Q: What is the target, and how does the starting design sit on it?

A: The target is a glutaredoxin family protein from Nevskiaceae, possibly just one domain of it, and the binder is a 93-residue minibinder. All structures and binding effects described here come from computer prediction, not from experiments.

Q: Target sequence: MATADFILLGRPECHLCEDFEAELRAHWPADGALQLRVADVDDRGEWRMRYGARIPVLLDADGEVALEGRFDLQRWQAVCARVQNRGG

Starting binder sequence: SESRLYNEIRRVIEEKLPKSQNEEIIRELIRLFREFLETGEIRRVREEELYELFFALQRARSRIRNDELAEEFRELLLEFQRQREEYIREINQ

Modelled complex:
Amino acid sequence: MATADFILLGRPECHLCEDFEAELRAHWPADGALQLRVADVDDRGEWRMRYGARIPVLLDADGEVALEGRFDLQRWQAVCARVQNRGG
Amino acid sequence: SESRLYNEIRRVIEEKLPKSQNEEIIRELIRLFREFLETGEIRRVREEELYELFFALQRARSRIRNDELAEEFRELLLEFQRQREEYIREINQ
């Protein structure tokens, strides 16, 4: 069982990361069905190596990159639609 | 290091950047980093030093306040990663 549906990787004092998180939370589904974990990309060497240059990076439950860089509402809506369709 | 550009980049990161988040210093770093990548100087730097430089540059980017400069820096980091992986593959064959 996954404990989070998405993991947002970033760093402290990263303005792009803070802006991305704010946009993501503002457009997060209100029904409580999806869980978001926010984590420091430096917490694991493999995260730092693979994602450290790319942050902010949003990973899905399968560990695949769902969004990265700048928050894009249209892409986020597509991600949410796919998750609901697979769940249905 | 044998790479002058590597040494200049390290100096900016270690000596100038901690004293100020000045956009002029960030633009200087971007110019040096771009030249480093364009001239192939990555091949004159030891593997261990490349790993350390990569992480130092990642942390420098995280603190850039100007979104356009941060995105430009991200593009350079991705190119650095591509060149580093190619170089490491060649020396391990």

Which parts meet?

A: Mainly the binder's third and fourth helices. From the third, Tyr51, Phe54 and Phe55 cover a target patch made of Arg48, Met49 and Ala53, while Gln58 and Arg61 form hydrogen bonds. From the fourth, Ala70, Leu77 and Leu78 rest against the target's Leu16, Ala53 and Arg54, respectively, and Gln81 hydrogen-bonds to its Met49 backbone.

Q: Say the first trial puts A70R into the binder. Is the prediction a gain, a loss, or no real change in binding?

A: A loss. Ala70 lies against the target's Leu16, and a long, charged arginine is plausibly a poor partner for that greasy side chain. The variant cannot be placed with confidence, so its contacts are unknown. The starting design remains the incumbent, the best so far.

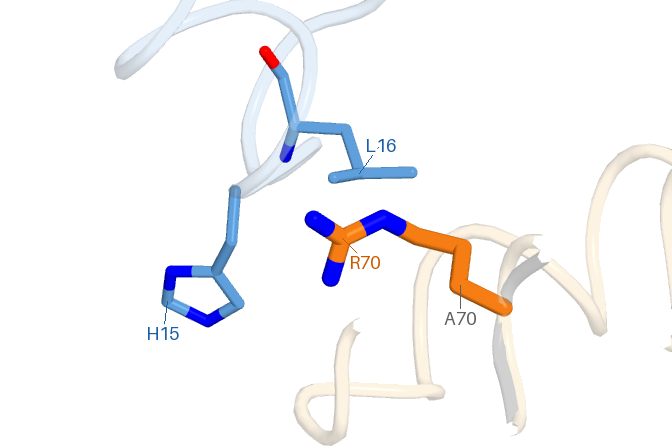
A70R near the target's His15 and Leu16, overlaid on the earlier pose, with the old side chain gray, the new one orange and target residues blue. Each close-up shows one of several predicted models, with close polar atoms joined by dashes; the discussion ignores those that don't recur across predictions.

Q: Is the modelled interaction likely to be reinforced by D67Q?

A: No, likely undermined. Asp67, in the binder's fourth helix, only grazes the target's Leu16 and Arg70. Glutamine removes a negative charge that may attract that arginine, though the variant's placement is too uncertain to tell. Asp67 stays.

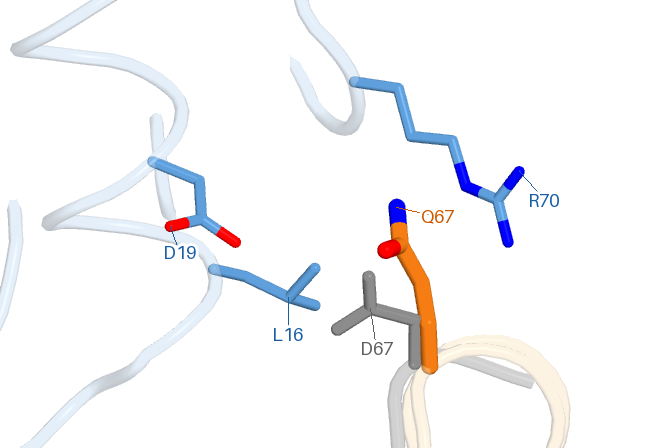
D67Q overlaid on the earlier pose, with the target's Leu16, Asp19 and Arg70.

Q: Does R61W weaken or strengthen predicted binding?

A: It strengthens it. Arg61 hydrogen-bonds to the backbone of the target's Ile55, whereas tryptophan lies against Ala53 and Ile55. The binder's Gln58 loses its touch on Ala53, but a broad ring covering nonpolar surface appears to outweigh both lost contacts. This variant becomes the incumbent.

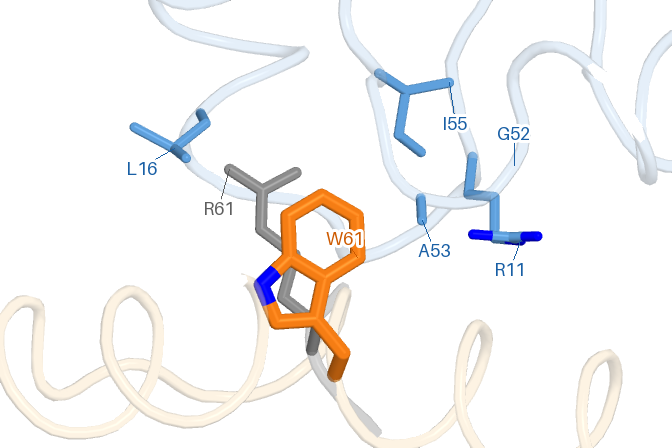
R61W with the target's Arg11, Leu16, Gly52, Ala53 and Ile55.

Q: Suppose the binder takes R65S. Predicted gain, loss, or no real change?

A: Loss. Arg65, in the loop between the third and fourth helices, leans on the target's His15. Serine is probably too short to do so, although no reliable arrangement emerges for the variant. Arg65 is retained.

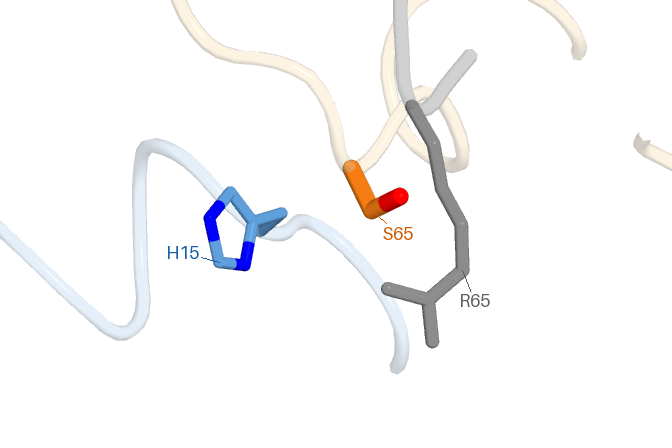
R65S beside the target's His15.

Q: Is A70I expected to reinforce the interaction?

A: Yes, greatly. In the incumbent, Ala70 no longer holds a steady contact, and isoleucine just brushes the target's Leu16. A larger nonpolar side chain should suit that neighbor, but so light a touch hardly explains the size of the gain. Ile70 joins the incumbent.

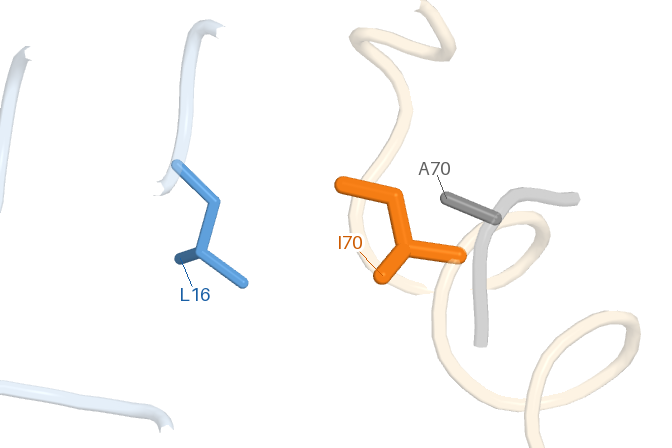
A70I beside the target's Leu16.

Q: Does I70W weaken or strengthen binding in the prediction?

A: It weakens it sharply, even though tryptophan presses on the target's Leu16 more fully than isoleucine does. More contact is not always a better fit. Taken with the alanine and arginine results, this suggests the site prefers a medium-sized nonpolar residue. Ile70 stays.

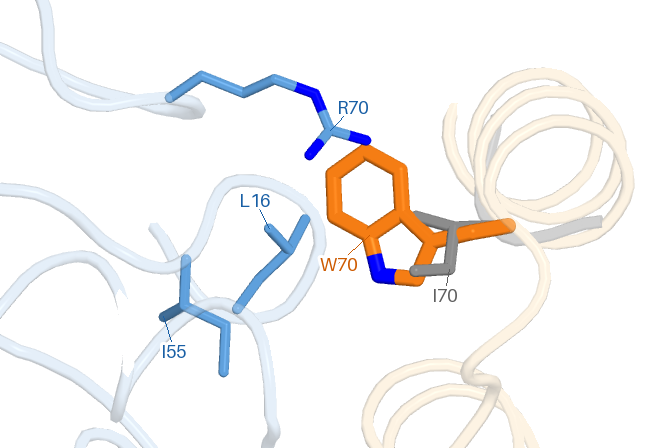
I70W with the target's Leu16, Ile55 and Arg70.

Q: Say Q21P and W61F go in together. Is a gain, a loss, or no real change predicted?

A: A large loss, with no trustworthy position for the binder. Gln21 is in a binder loop and has no lasting target contact, while Trp61 covers the target's Ala53 and Ile55. The smaller phenylalanine might cover them less well, or proline might distort the loop; this trial cannot separate the two. Neither is kept.

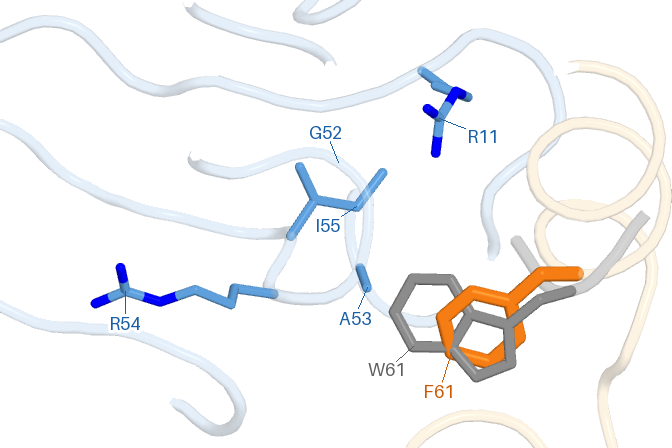
W61F overlaid on the earlier pose, with the target's Arg11, Gly52, Ala53, Arg54 and Ile55.

Q: Are F55D and Q58M together likely to reinforce the modelled interaction?

A: No, they likely undermine it severely. Phe55 rests on the target's Arg48, which aspartate scarcely reaches despite its opposite charge. Methionine at 58 contacts the target's Arg48, Gly52 and Ala53 but cannot make glutamine's hydrogen bonds to Arg11 and the Arg48 backbone. The binder's Gln81 also loses its hydrogen bond, and a new salt bridge from its Arg59 to the target's Asp42 evidently does not compensate. Either replacement could be responsible, and both are dropped.

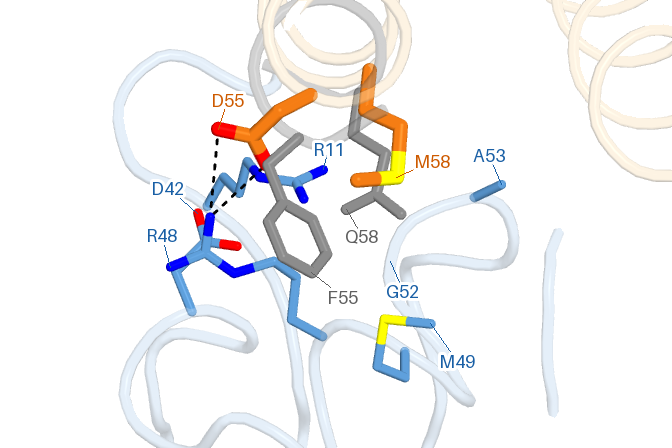
Q58M and F55D with the target's Arg11, Asp42, Arg48, Met49, Gly52 and Ala53.

Q: Does pairing F33L with R84M weaken or strengthen predicted binding?

A: It strengthens it. Position 33, in the second helix, makes no steady target contact with either side chain. Position 84, in the fourth, only skims the target's Met49 before and after. The contacts do not explain the gain, and neither replacement can be credited alone. Both enter the incumbent.

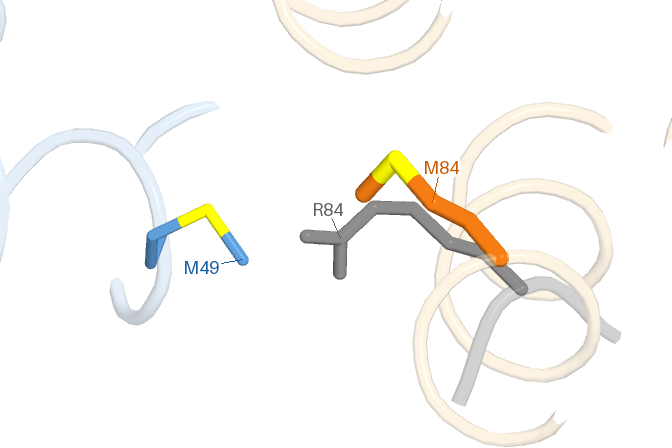
R84M beside the target's Met49.

Q: Imagine R63K in the binder. Gain, loss, or no real change in computed binding?

A: No real change. In the third helix, arginine and lysine each lie along the target's Glu13 and form a salt bridge with it, so either long, positive side chain seems to serve. The incumbent keeps Arg63.

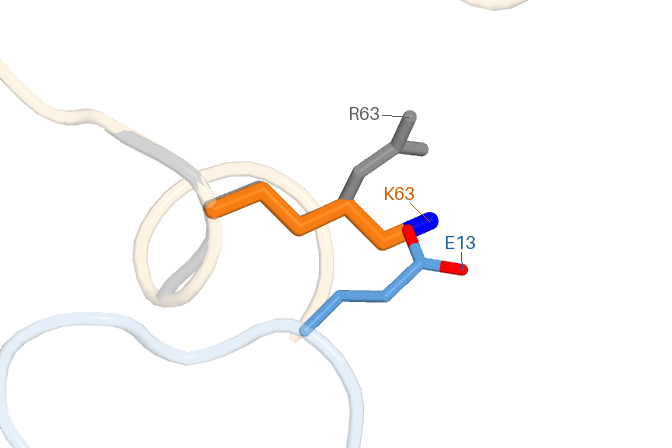
R63K beside the target's Glu13.

Q: Would Q58E with Q81Y be expected to reinforce the interaction?

A: No, to undermine it badly. Gln58 hydrogen-bonds to the target's Arg11 and Arg48 backbone, and Gln81 to its Met49 backbone. Glutamate cannot donate a hydrogen bond to a backbone carbonyl, and tyrosine is much bulkier than glutamine. Either could matter, but the variant's docking is too doubtful to show what happens. Both glutamines stay.

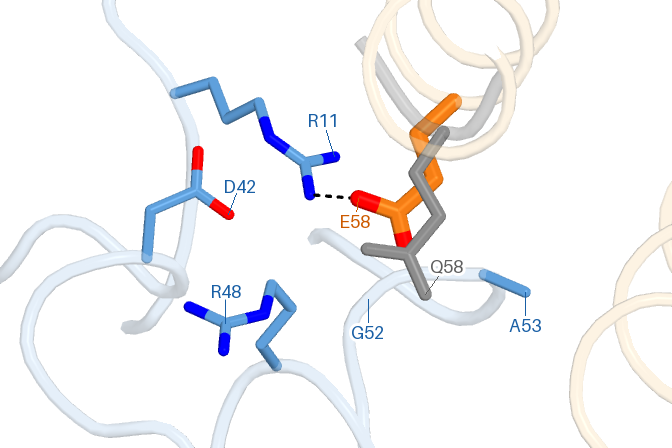
Q58E with the target's Arg11, Asp42, Arg48, Gly52 and Ala53.

Q: Does E85W weaken or strengthen modelled binding?

A: It weakens it. At this fourth-helix position, both glutamate and tryptophan touch the target's Met49, and the binder's Ser62 gains a contact with the target's Arg11. Nothing in those contacts accounts for the decline. Glu85 is retained.

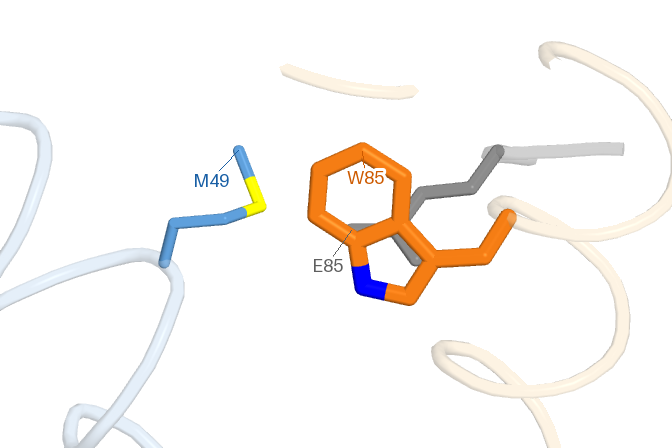
E85W beside the target's Met49.

Q: Say the binder carries F54Y and I64Y. Predicted gain, loss, or no real change?

A: A large loss. Phe54 sits against the target's Met49, whereas tyrosine gives up that contact and only grazes Ala53, perhaps because its hydroxyl fits poorly there. Loop position 64 has no steady target contact either way, but could affect the binder's own shape, so the cause is unsettled. The incumbent stands.

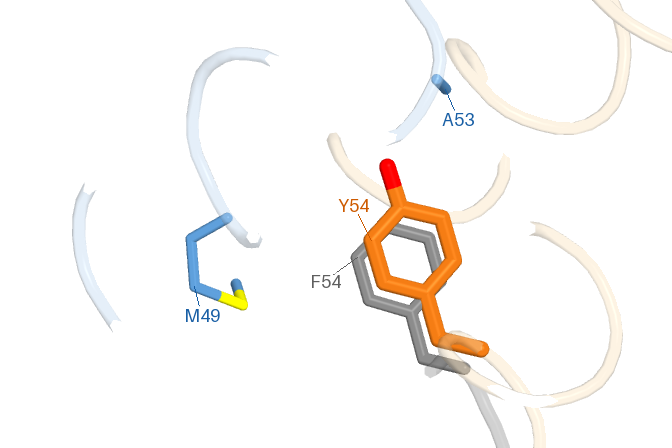
F54Y with the target's Met49 and Ala53.

Q: Is the predicted interaction likely to be reinforced by Q58N with L77G?

A: No, likely undermined. The shorter asparagine contacts the target's Gly52 and Ala53 and has a backbone-mediated hydrogen bond with Arg11, but the bond to the Arg48 backbone disappears. Glycine gives up most of Leu77's contact with the target's Ala53 and tends to loosen helices. The binder's Phe54 newly touches Ala53, and its Arg74 bonds to the target's Arg54 backbone, apparently without making up the difference. Neither replacement is isolated, and neither is kept.

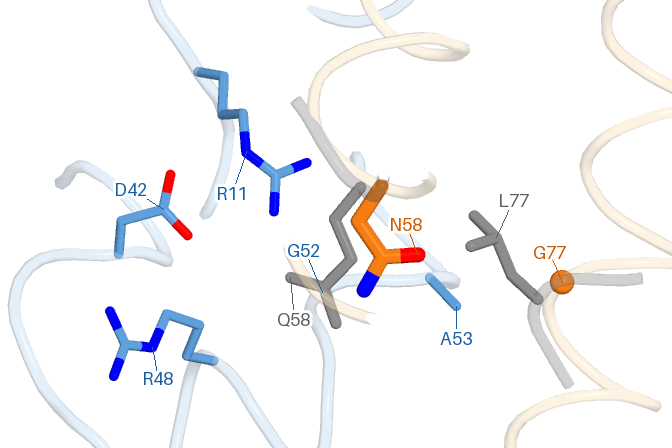
Q58N and L77G with the target's Arg11, Asp42, Arg48, Gly52 and Ala53.

Q: Does L78K weaken or strengthen computed binding?

A: Neither; it holds about steady. By now Leu78 only brushes the target's Ala53, and lysine makes no lasting contact, so the position probably contributes little. Leu78 stays.

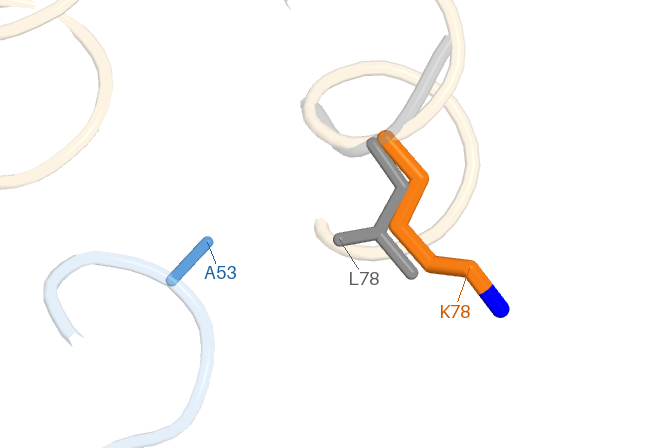
L78K near the target's Ala53.

Q: Suppose R74Q is introduced. Is the prediction a gain, a loss, or no real change?

A: A gain. In the incumbent's fourth helix, Arg74 hardly reaches the target's Ala53, whereas glutamine hydrogen-bonds to that residue's backbone. The binder's Gln58 also regains its contact with Ala53. A shorter, neutral side chain seems better matched to this loop, which carries the target's positive Arg54. Gln74 joins the incumbent.

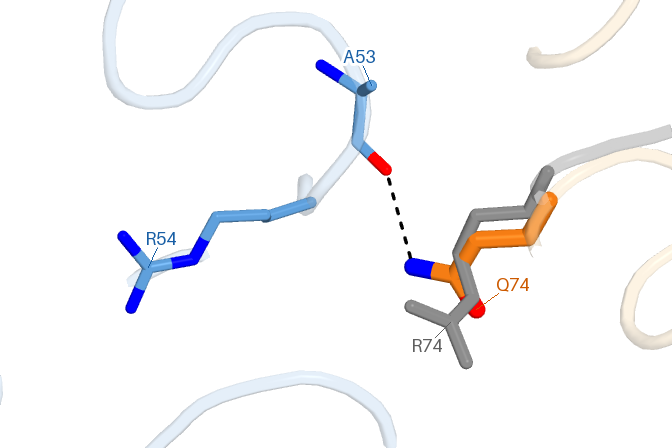
R74Q with the target's Ala53 and Arg54.

Q: Is F55Y expected to reinforce the interaction?

A: No, it likely leaves it as is. Both rings lie against the target's Arg48 and Met49, and the added hydroxyl seems to make little difference. Phe55 is retained.

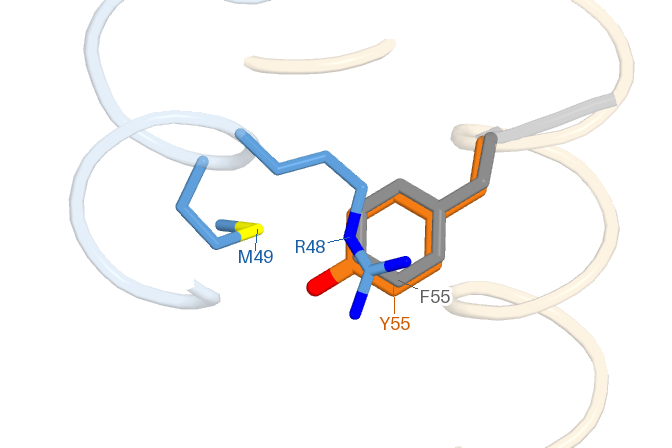
F55Y with the target's Arg48 and Met49.

Q: Which design is best overall?

A: The one carrying F33L, R61W, A70I, R74Q and R84M. It is predicted to bind far better than the start, and its interface is modelled with confidence.

Final binder sequence: SESRLYNEIRRVIEEKLPKSQNEEIIRELIRLLREFLETGEIRRVREEELYELFFALQRAWSRIRNDELIEEFQELLLEFQRQMEEYIREINQ

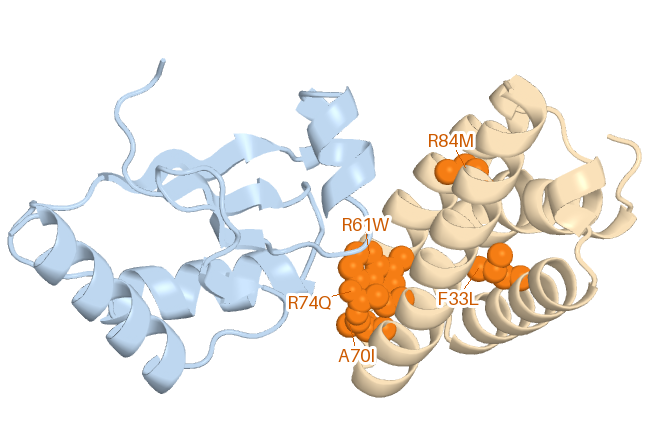
The final complex, with the target pale blue, the binder pale orange and the side chains that differ from the start as orange spheres.

Q: What does this target want from a binder?

A: The predictions favor nonpolar cover combined with well-placed hydrogen bonds. Around the target's Arg48 and Met49, the binder presents aromatic rings at 51, 54 and 55, with phenylalanine or tyrosine serving equally at 55. Over the target's loop from Ala53 to Ile55, tryptophan at 61 is favored, with Leu77 alongside. Near the target's Leu16, position 70 does best with the medium-sized, nonpolar isoleucine.

Binder glutamines at 58, 74 and 81 bond to the target's backbone at Arg48, Ala53 and Met49, though only Gln74 is supported by a single replacement. The remaining favored pairings are arginine or lysine at 63 with the target's Glu13, Arg65 with its His15, and Asp67 with its Arg70, a salt bridge in the final model.

The predictions argue against arginine or tryptophan at 70, tryptophan at 85, serine at 65 and glutamine at 67. They also counsel caution in replacing Gln58 or Phe54, or in giving up the ring at 55, although that evidence comes only from paired replacements.